The starting design is a nanobody modelled against the sporulation protein YqfC from Clostridiaceae, possibly just one domain of it.

Target: MANKFDIPREAIEKIPKITIIGDEELTIENHGGILSFTDNEIRVKTCLGKMILKGRNFEIAYLSETTITVSGVFISFNLERRGDVDE

Starting nanobody: QVQLQESGGGLVQPGGSLRLSCAASGSISLLVNYGWYRQAPGKQRELVAAINPDGVTVYADSVKGRFTISRDNAKNTVYLQMNSLKPEDTAVYYCTANYPRSRDKYWGQGTQVTVSS

A model of the two together, with the target as the first chain:
Amino acid sequence: MANKFDIPREAIEKIPKITIIGDEELTIENHGGILSFTDNEIRVKTCLGKMILKGRNFEIAYLSETTITVSGVFISFNLERRGDVDE
Amino acid sequence: QVQLQESGGGLVQPGGSLRLSCAASGSISLLVNYGWYRQAPGKQRELVAAINPDGVTVYADSVKGRFTISRDNAKNTVYLQMNSLKPEDTAVYYCTANYPRSRDKYWGQGTQVTVSS
Repeated sequence: MANKFDIPREAIEKIPKITIIGDEELTIENHGGILSFTDNEIRVKTCLGKMILKGRNFEIAYLSETTITVSGVFISFNLERRGDVDE
Repeated sequence: QVQLQESGGGLVQPGGSLRLSCAASGSISLLVNYGWYRQAPGKQRELVAAINPDGVTVYADSVKGRFTISRDNAKNTVYLQMNSLKPEDTAVYYCTANYPRSRDKYWGQGTQVTVSS
């Protein structure tokens, strides 16, 4: 019978974190990949689902292994978690 | 103080390949991030790929598996290998450079890539 018990520790430790500093900088930690990145929209894959950040003048300010820092004007955030339907 | 010069653009058929190069000159250090962006007519400029000083890369999903960014620090040059090209890849491609703790960002003049049969 199928088991859903085994969750790798790395999946638990890679929970995404978004930090917004004022209205000019945001940092996305533990992202699973950049789906798209334009001047006014960033779509990021995470273990929780797709994160869509909307704004203006987005530019990459800093890049490391698990973290991206973006300059620009942050407007809104949406999490598209679909669970049963999307993989 | 930093100048970026792209080369390698052109006209190619669908399924073909191109290699873009971007030579950086002026006051450039090894701590620089490089990137490639593209802009098609009537569309917003979008990230294609970026690479940091340690060789860590990020790719837009639309190009992942087909494009490869790399850097040669001895030559201060960044490359974009573009394979399996599609008409949707048609755009002006821009090389960029920036430092991690600076708001200074440098842009090349761009090179046209046209994918058409």

All structures and binding outcomes here come from computation, not measurement. Numbering runs sequentially along each chain, without an antibody scheme.

The nanobody leans on its framework as well as its binding loops, the CDRs. Framework Arg45 forms a salt bridge with target Asp39, Leu47 lies against target Phe37 and Ile60, and Leu47 and Asp61 make backbone hydrogen bonds to the target. CDR2 covers target Ile34 and Leu63 through Glu65, while Lys105 in CDR3 meets target Glu59. Every change is made in the binder and compared with the reference, the best design so far.

How does changing valine 56 to alanine and tyrosine 59 to leucine alter the interaction? Val56 rests on target Ser64 and Glu65, and Tyr59 grazes target Ile34. The predicted interaction is diminished. Leu59 still grazes Ile34, but Ala56 reaches only Ser64, and binder Val58 loses target Leu63. A lone methyl may cover this edge too thinly.

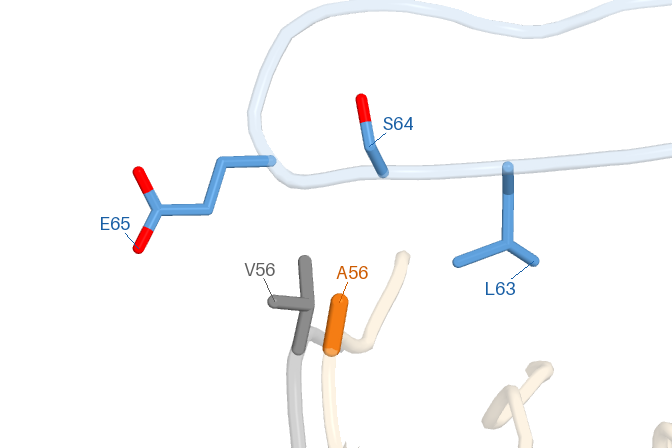
Valine 56 to alanine near target Leu63, Ser64 and Glu65, with the old side chain gray, the new one orange and target residues blue. Each close-up shows one of several predicted models, with close polar atoms joined by dashes; the text counts only contacts that most of the models share.

What is the binding outcome of asparagine 98 to threonine with tyrosine 99 to serine? Both CDR3 residues brush target Ala61, and Asn98 also brushes Ile60. No meaningful shift is predicted, and the reference stays. Thr98 just reaches Ile60 and Ser99 has no lasting contact, so there was probably little to lose in this pose.

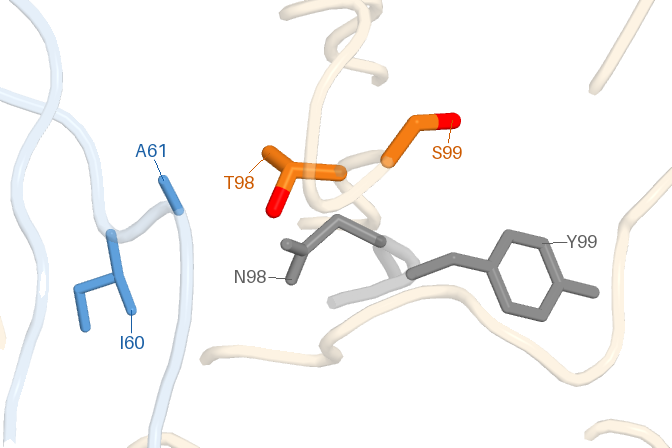
Asparagine 98 to threonine and tyrosine 99 to serine, beside target Ile60 and Ala61.

Is the interaction likely to be reinforced by asparagine 33 to threonine and valine 58 to leucine? Asn33, in CDR1, skims target Ala61, while Val58 sits on target Ile34 and Leu63. Yes, it is predicted to be reinforced, and this design becomes the reference. Thr33 meets target Tyr62, Leu58 spans target Ile34 and Ile68, and framework Tyr37 gains a hydrogen bond to the target's Ile60 backbone. Fuller cover of nonpolar surface may explain the gain, though neither change is tested alone.

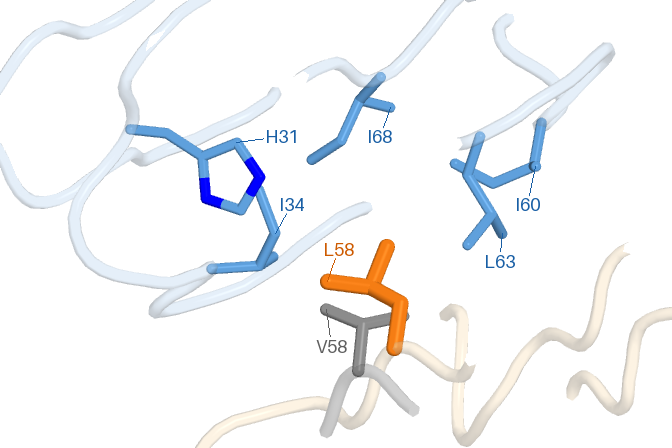
Valine 58 to leucine among target Ile34, Leu63 and Ile68.

What do arginine 101 to lysine and lysine 105 to leucine do to the interaction? Arg101 has no stable partner, whereas Lys105 lies along target Glu59 and hydrogen-bonds to Ser71. The modelled interaction is greatly diminished. Lys101 finds no partner either, and Leu105 keeps the Glu59 contact without the hydrogen bond. Removing a positive charge beside an acidic residue is a plausible cost.

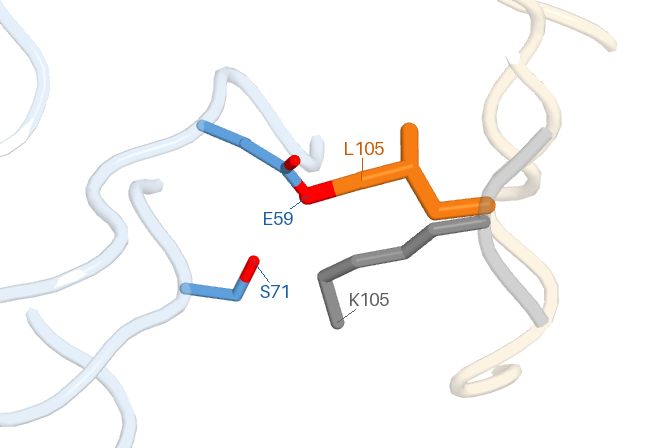
Lysine 105 to leucine beside target Glu59 and Ser71.

Leu58 covers target Ile34 and Ile68, and Asn98 now hydrogen-bonds to target Glu59 and touches Ala61. What comes of leucine 58 to proline with asparagine 98 to alanine? A large reduction in predicted binding. Pro58 trades Ile68 for Leu63, Ala98 only grazes target Ile60, and binder Tyr37 loses its hydrogen bond. Proline may distort the CDR2 strand, and alanine has no polar group to offer.

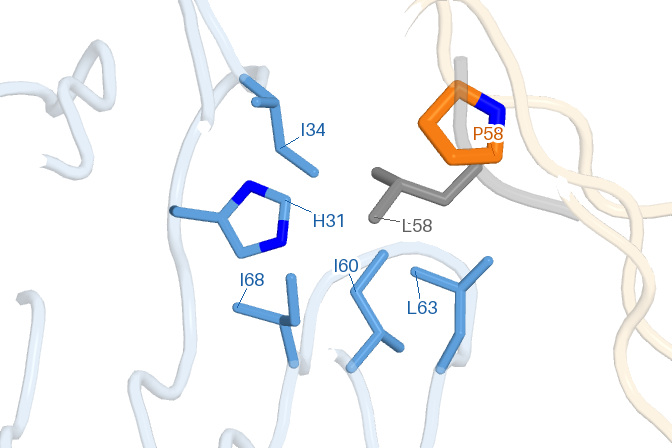
Leucine 58 to proline among target Ile34, Leu63 and Ile68.

Are asparagine 52 to serine and leucine 58 to phenylalanine likely to strengthen the interaction? Asn52 touches target Leu63 and hydrogen-bonds to its backbone, while Leu58 covers target Ile34 and Ile68. Yes, it is likely strengthened, and both changes join the reference. Ser52 keeps the Leu63 contact without the bond, and Phe58 rests on Ile34. Binder Asp61 loses contacts, but Thr33 gains target Ile60 and a hydrogen bond to the Ala61 backbone. The pair may let the nanobody settle closer against that strand.

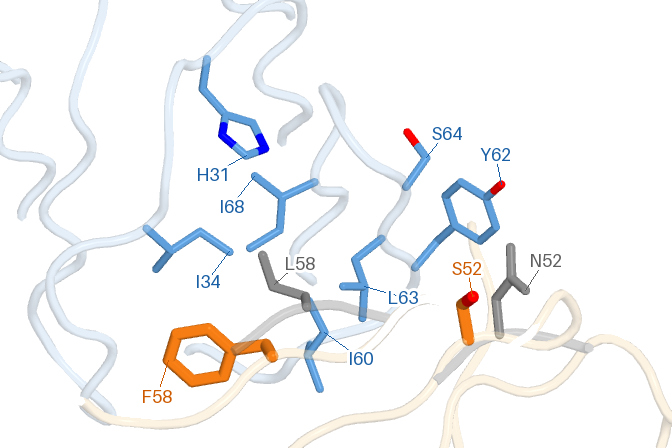
Leucine 58 to phenylalanine and asparagine 52 to serine, near target Ile34 and Leu63.

How is the interaction affected by asparagine 98 to arginine and lysine 105 to asparagine? In this reference, Asn98 touches target Ala61 and hydrogen-bonds to Ser71 and the Ile60 backbone, and Lys105 lies across target Glu59 and Ser71. It is predicted to be sharply diminished. Asn105 hydrogen-bonds to Glu59, but Arg98 retains only Ala61, and binder Thr33 loses much of its hold. Arginine may be too long for this spot.

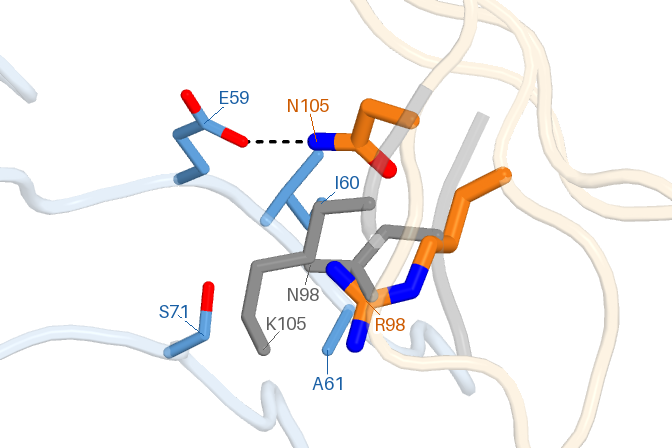
Asparagine 98 to arginine and lysine 105 to asparagine, by target Glu59, Ile60, Ala61 and Ser71.

What is the outcome of leucine 30 to serine with proline 100 to arginine? Leu30 has no lasting target contact, and Pro100 nestles against target Tyr62 and Thr69. A reduction in computed binding. Ser30 stays unengaged, while Arg100 keeps both neighbours and hydrogen-bonds to Thr69. Salt bridges appear with target Glu24 and Glu25, yet binder Asn98 and Arg101 each lose a hydrogen bond. Proline's rigidity may matter more than added charge pairs.

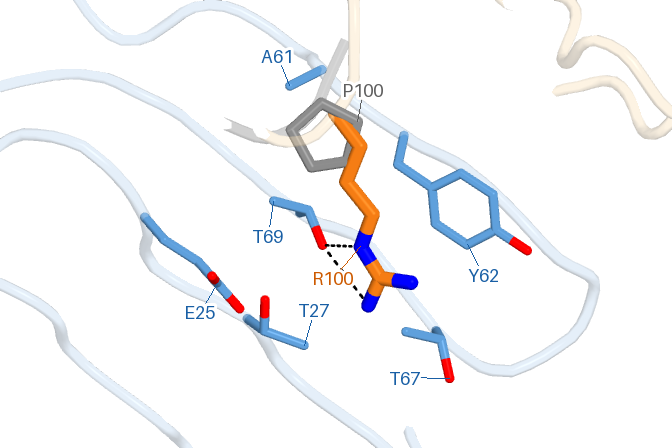
Proline 100 to arginine near target Glu25, Tyr62 and Thr69.

Thr33 lies along target Ile60, Ala61 and Tyr62 and hydrogen-bonds to the Ala61 backbone, while Tyr99 only brushes Ala61. Would threonine 33 to valine and tyrosine 99 to leucine reinforce the interaction? No, it is likely to be badly undermined. Leu99 remains peripheral, and Val33 loses Ile60 and the hydrogen bond. Valine has threonine's shape without its hydroxyl, which suggests that this group matters.

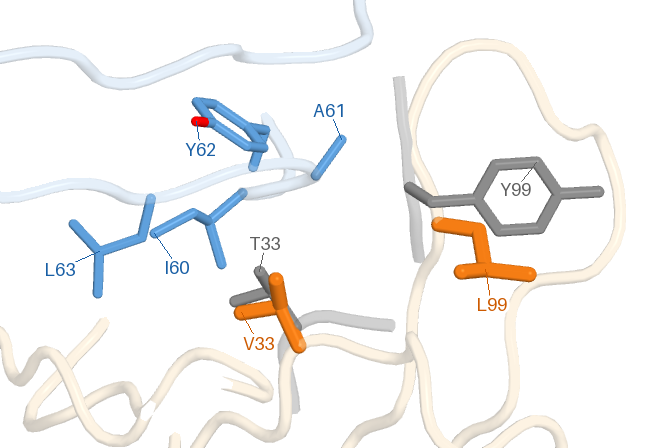
Threonine 33 to valine and tyrosine 99 to leucine, along target Ile60 through Leu63.

How does the interaction respond to asparagine 98 to arginine when paired with arginine 101 to glycine? Asn98 bonds to target Ile60 and Ser71, and the backbone of Arg101 bonds to target Glu25. The predicted interaction is much diminished. Gly101 keeps its bond and Arg98 gains a salt bridge with target Glu59, but the Ile60 bond disappears and binder Pro100 leaves target Thr69. A bulky residue and a flexible one may together unsettle CDR3.

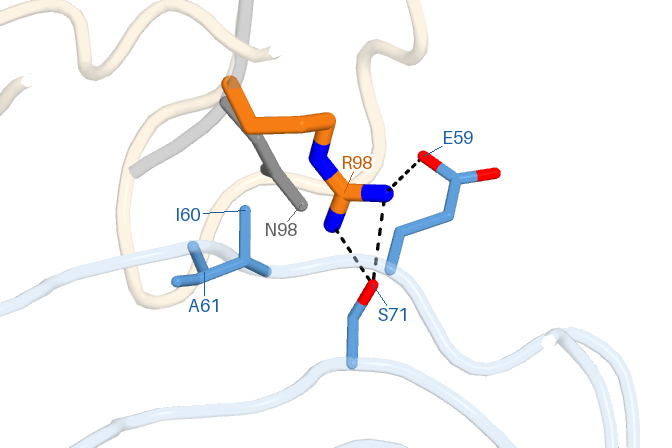
Asparagine 98 to arginine near target Glu59, Ile60 and Ser71.

What follows from aspartate 54 to asparagine with tyrosine 99 to leucine? Asp54 skirts target Tyr62 and Leu63, and Tyr99 skirts Ala61. A reduction in expected binding. The new residues make the same faint contacts and nothing else shifts, so the contacts do not explain it.

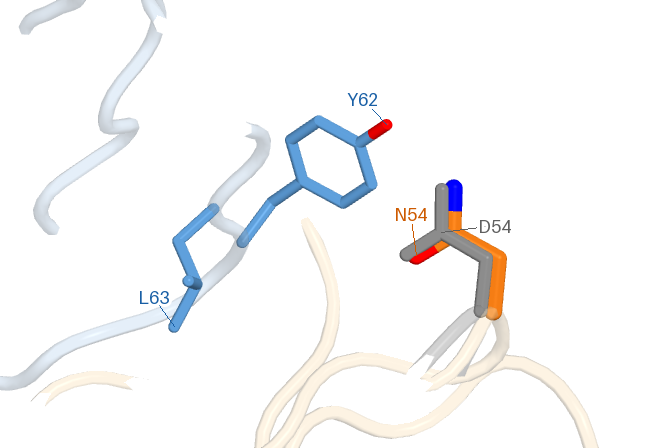
Aspartate 54 to asparagine beside target Tyr62 and Leu63.

Is binding likely to be reinforced by leucine 30 to serine and lysine 105 to asparagine? Leu30 has no regular partner, and Lys105 spans target Glu59 and Ser71. No, it is likely to be severely undermined. Ser30 is unengaged, Asn105 hardly reaches either residue, and binder Thr33 and Pro100 both lose target Tyr62. Lysine's length and charge may be missed, though Leu30 could also support its own loop.

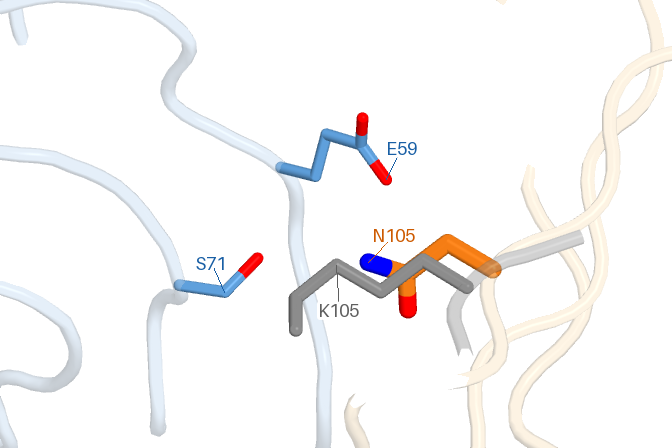
Lysine 105 to asparagine beside target Glu59 and Ser71.

Val56 now covers target Leu63 and Ser64, and Arg101 bonds through its backbone to target Glu25. How do valine 56 to alanine and arginine 101 to serine alter the interaction? In the model it is greatly diminished. Ala56 keeps only Ser64, Ser101 merely grazes Glu25, and binder Thr33 loses much of its grip. Trimming support on both sides may loosen the centre.

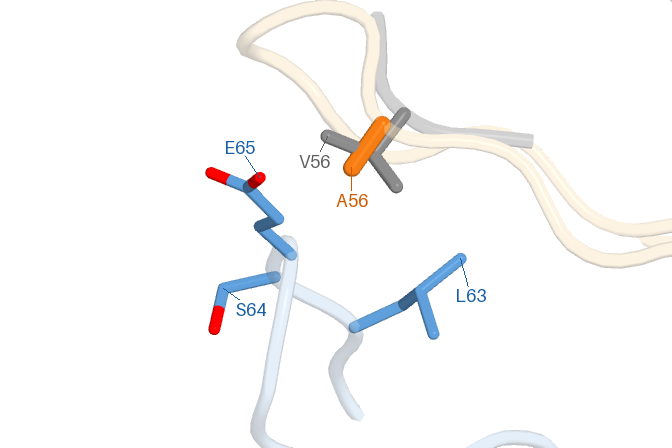
Valine 56 to alanine near target Leu63, Ser64 and Glu65.

What is the binding outcome of glycine 35 to arginine with threonine 96 to arginine? Gly35 lightly contacts target Ile60, and Thr96 lightly contacts Glu59. A large predicted reduction. Both arginines form salt bridges with Glu59, and Arg35 bonds to the Ile60 backbone, but binder Thr33 and Ala50 lose Ile60. The added bulk probably crowds a close fit.

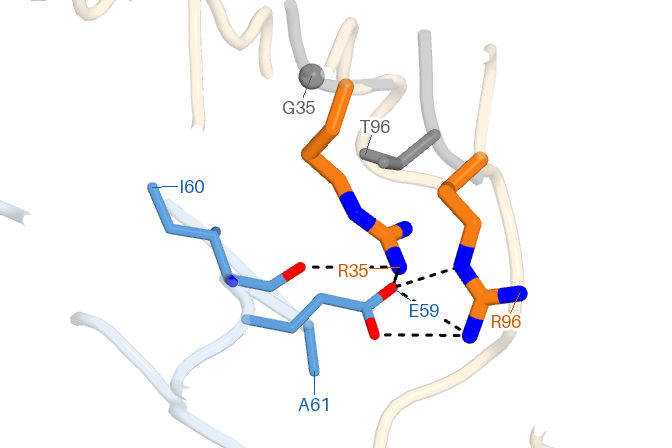
Glycine 35 to arginine and threonine 96 to arginine, by target Glu59, Ile60 and Ala61.

Could aspartate 54 to threonine and lysine 105 to leucine reinforce the interaction? Asp54 is at the fringe of target Tyr62 and Leu63, and Lys105 lies over target Glu59 and Ser71. No, it is predicted to be heavily undermined. The model finds no reliable placement, so new contacts cannot be read, but the result fits the earlier losses on replacing Lys105.

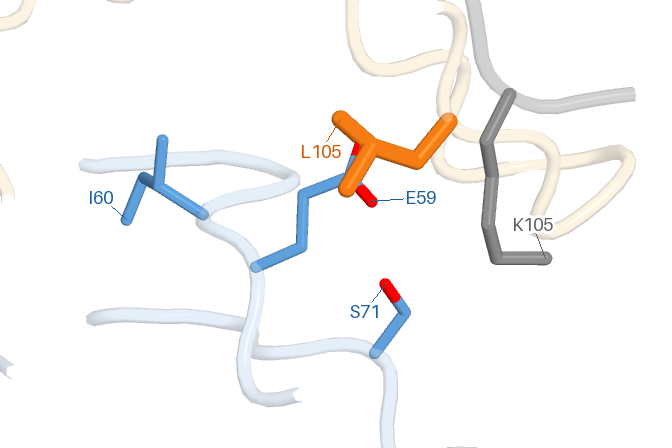
Lysine 105 to leucine near target Glu59 and Ser71, with the variant laid onto the reference's pose.

What happens to the interaction with glycine 35 to phenylalanine and proline 53 to phenylalanine? Gly35 just reaches target Ile60, and Pro53 sits against target Tyr62. It is predicted to be strongly diminished. Phe35 presses on Ile60, but Phe53 only brushes Tyr62, and binder Thr33 loses both residues and its hydrogen bond. Like arginine, a ring at position 35 may wedge the surfaces apart.

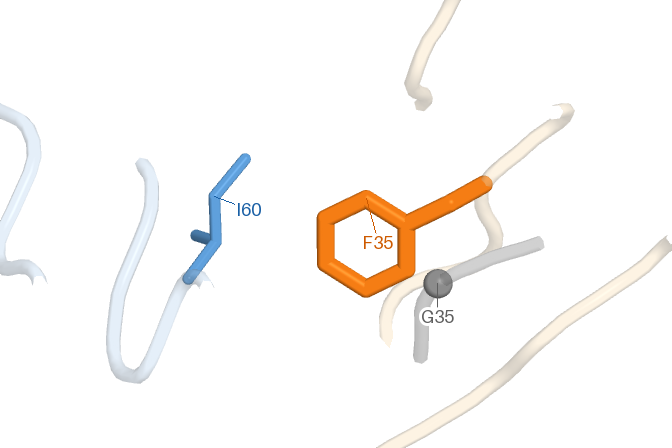
Glycine 35 to phenylalanine beside target Ile60.

Asp54 grazes target Tyr62 and Leu63, while Pro100 fits against target Tyr62 and Thr69. What results from aspartate 54 to tyrosine with proline 100 to phenylalanine? A steep reduction in computed binding. No dependable pose emerges to explain it, although losing proline may again disturb the shape of CDR3.

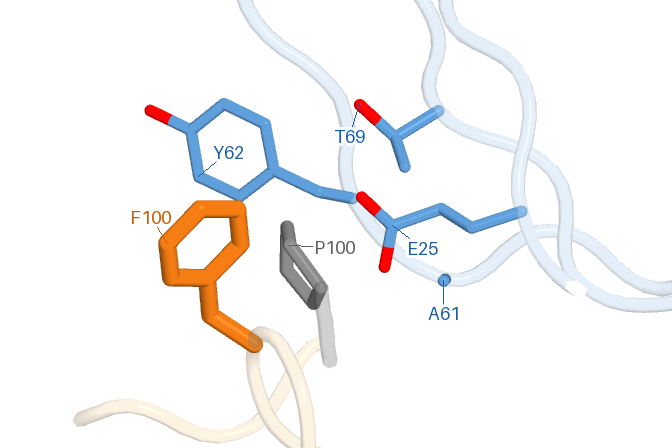
Proline 100 to phenylalanine near target Tyr62 and Thr69.

Is the interaction likely to be reinforced by serine 52 to glycine and phenylalanine 58 to tryptophan? Ser52 contacts target Leu63, and Phe58 contacts target Ile34. No, it is likely left about as it is, and the reference stays. Trp58 rests on Ile34 and hydrogen-bonds to its backbone, while Gly52 scarcely reaches Leu63. Binder Thr33 moves its hydrogen bond from target Ala61 to Leu63. The gains and losses may cancel.

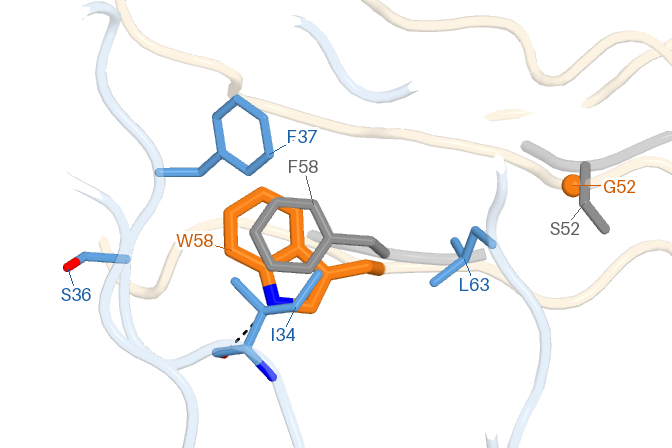
Phenylalanine 58 to tryptophan and serine 52 to glycine, near target Ile34 and Leu63.

How do serine 52 to threonine and arginine 101 to lysine alter the interaction? Ser52 sits against target Leu63, and the Arg101 backbone bonds to target Glu25. The predicted interaction is greatly diminished. With no trustworthy pose, the cause is unclear, though Lys101 also appeared in an earlier large loss.

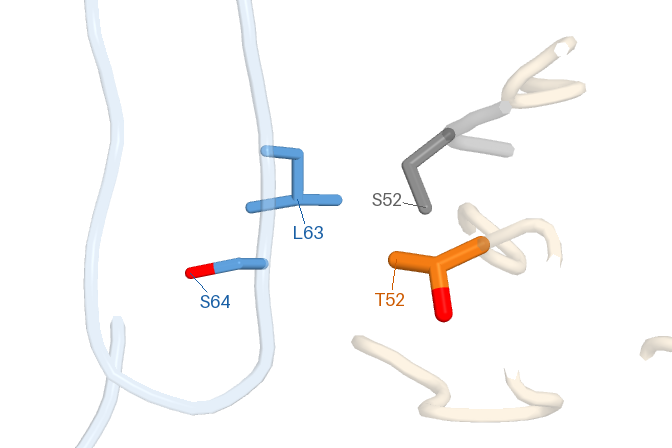
Serine 52 to threonine beside target Leu63 and Ser64.

The best design overall carries asparagine 33 to threonine, asparagine 52 to serine and valine 58 to phenylalanine, reached by way of leucine. It is predicted to bind far better than the start, with a confidently modelled interface.

Final nanobody: QVQLQESGGGLVQPGGSLRLSCAASGSISLLVTYGWYRQAPGKQRELVAAISPDGVTFYADSVKGRFTISRDNAKNTVYLQMNSLKPEDTAVYYCTANYPRSRDKYWGQGTQVTVSS

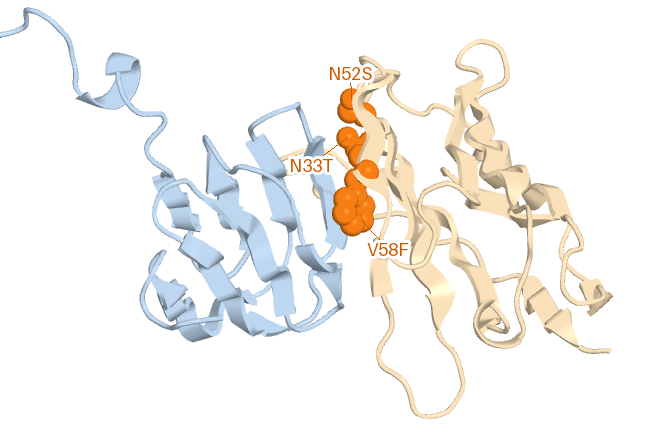
The final complex, with the target pale blue, the binder pale orange and side chains that differ from the start as orange spheres.

What does this target want from a binder? The predictions favor a close fit along its stretch from Glu59 to Leu63, with compact polar side chains bonding to the exposed backbone. In the binder, that means threonine at 33 and asparagine at 98, supported by framework Tyr37, with glycine at 35 leaving room. Around this centre they favor a small residue at 52, valine at 56 over target Leu63, an aromatic ring at 58 against target Ile34, and prolines at 53 and 100 against target Tyr62. Framework Arg45 and Leu47 hold target Asp39 and Phe37 by backbone hydrogen bonds.

The predictions also favor keeping Lys105 by target Glu59 and Arg101 by target Glu25, along with Asp54, since every design replacing them fares worse. Because changes come in pairs, these preferences remain inferences. The things to avoid are bulk at 35 or 98, loss of the hydroxyl at 33, and new salt bridges bought at the expense of the central fit.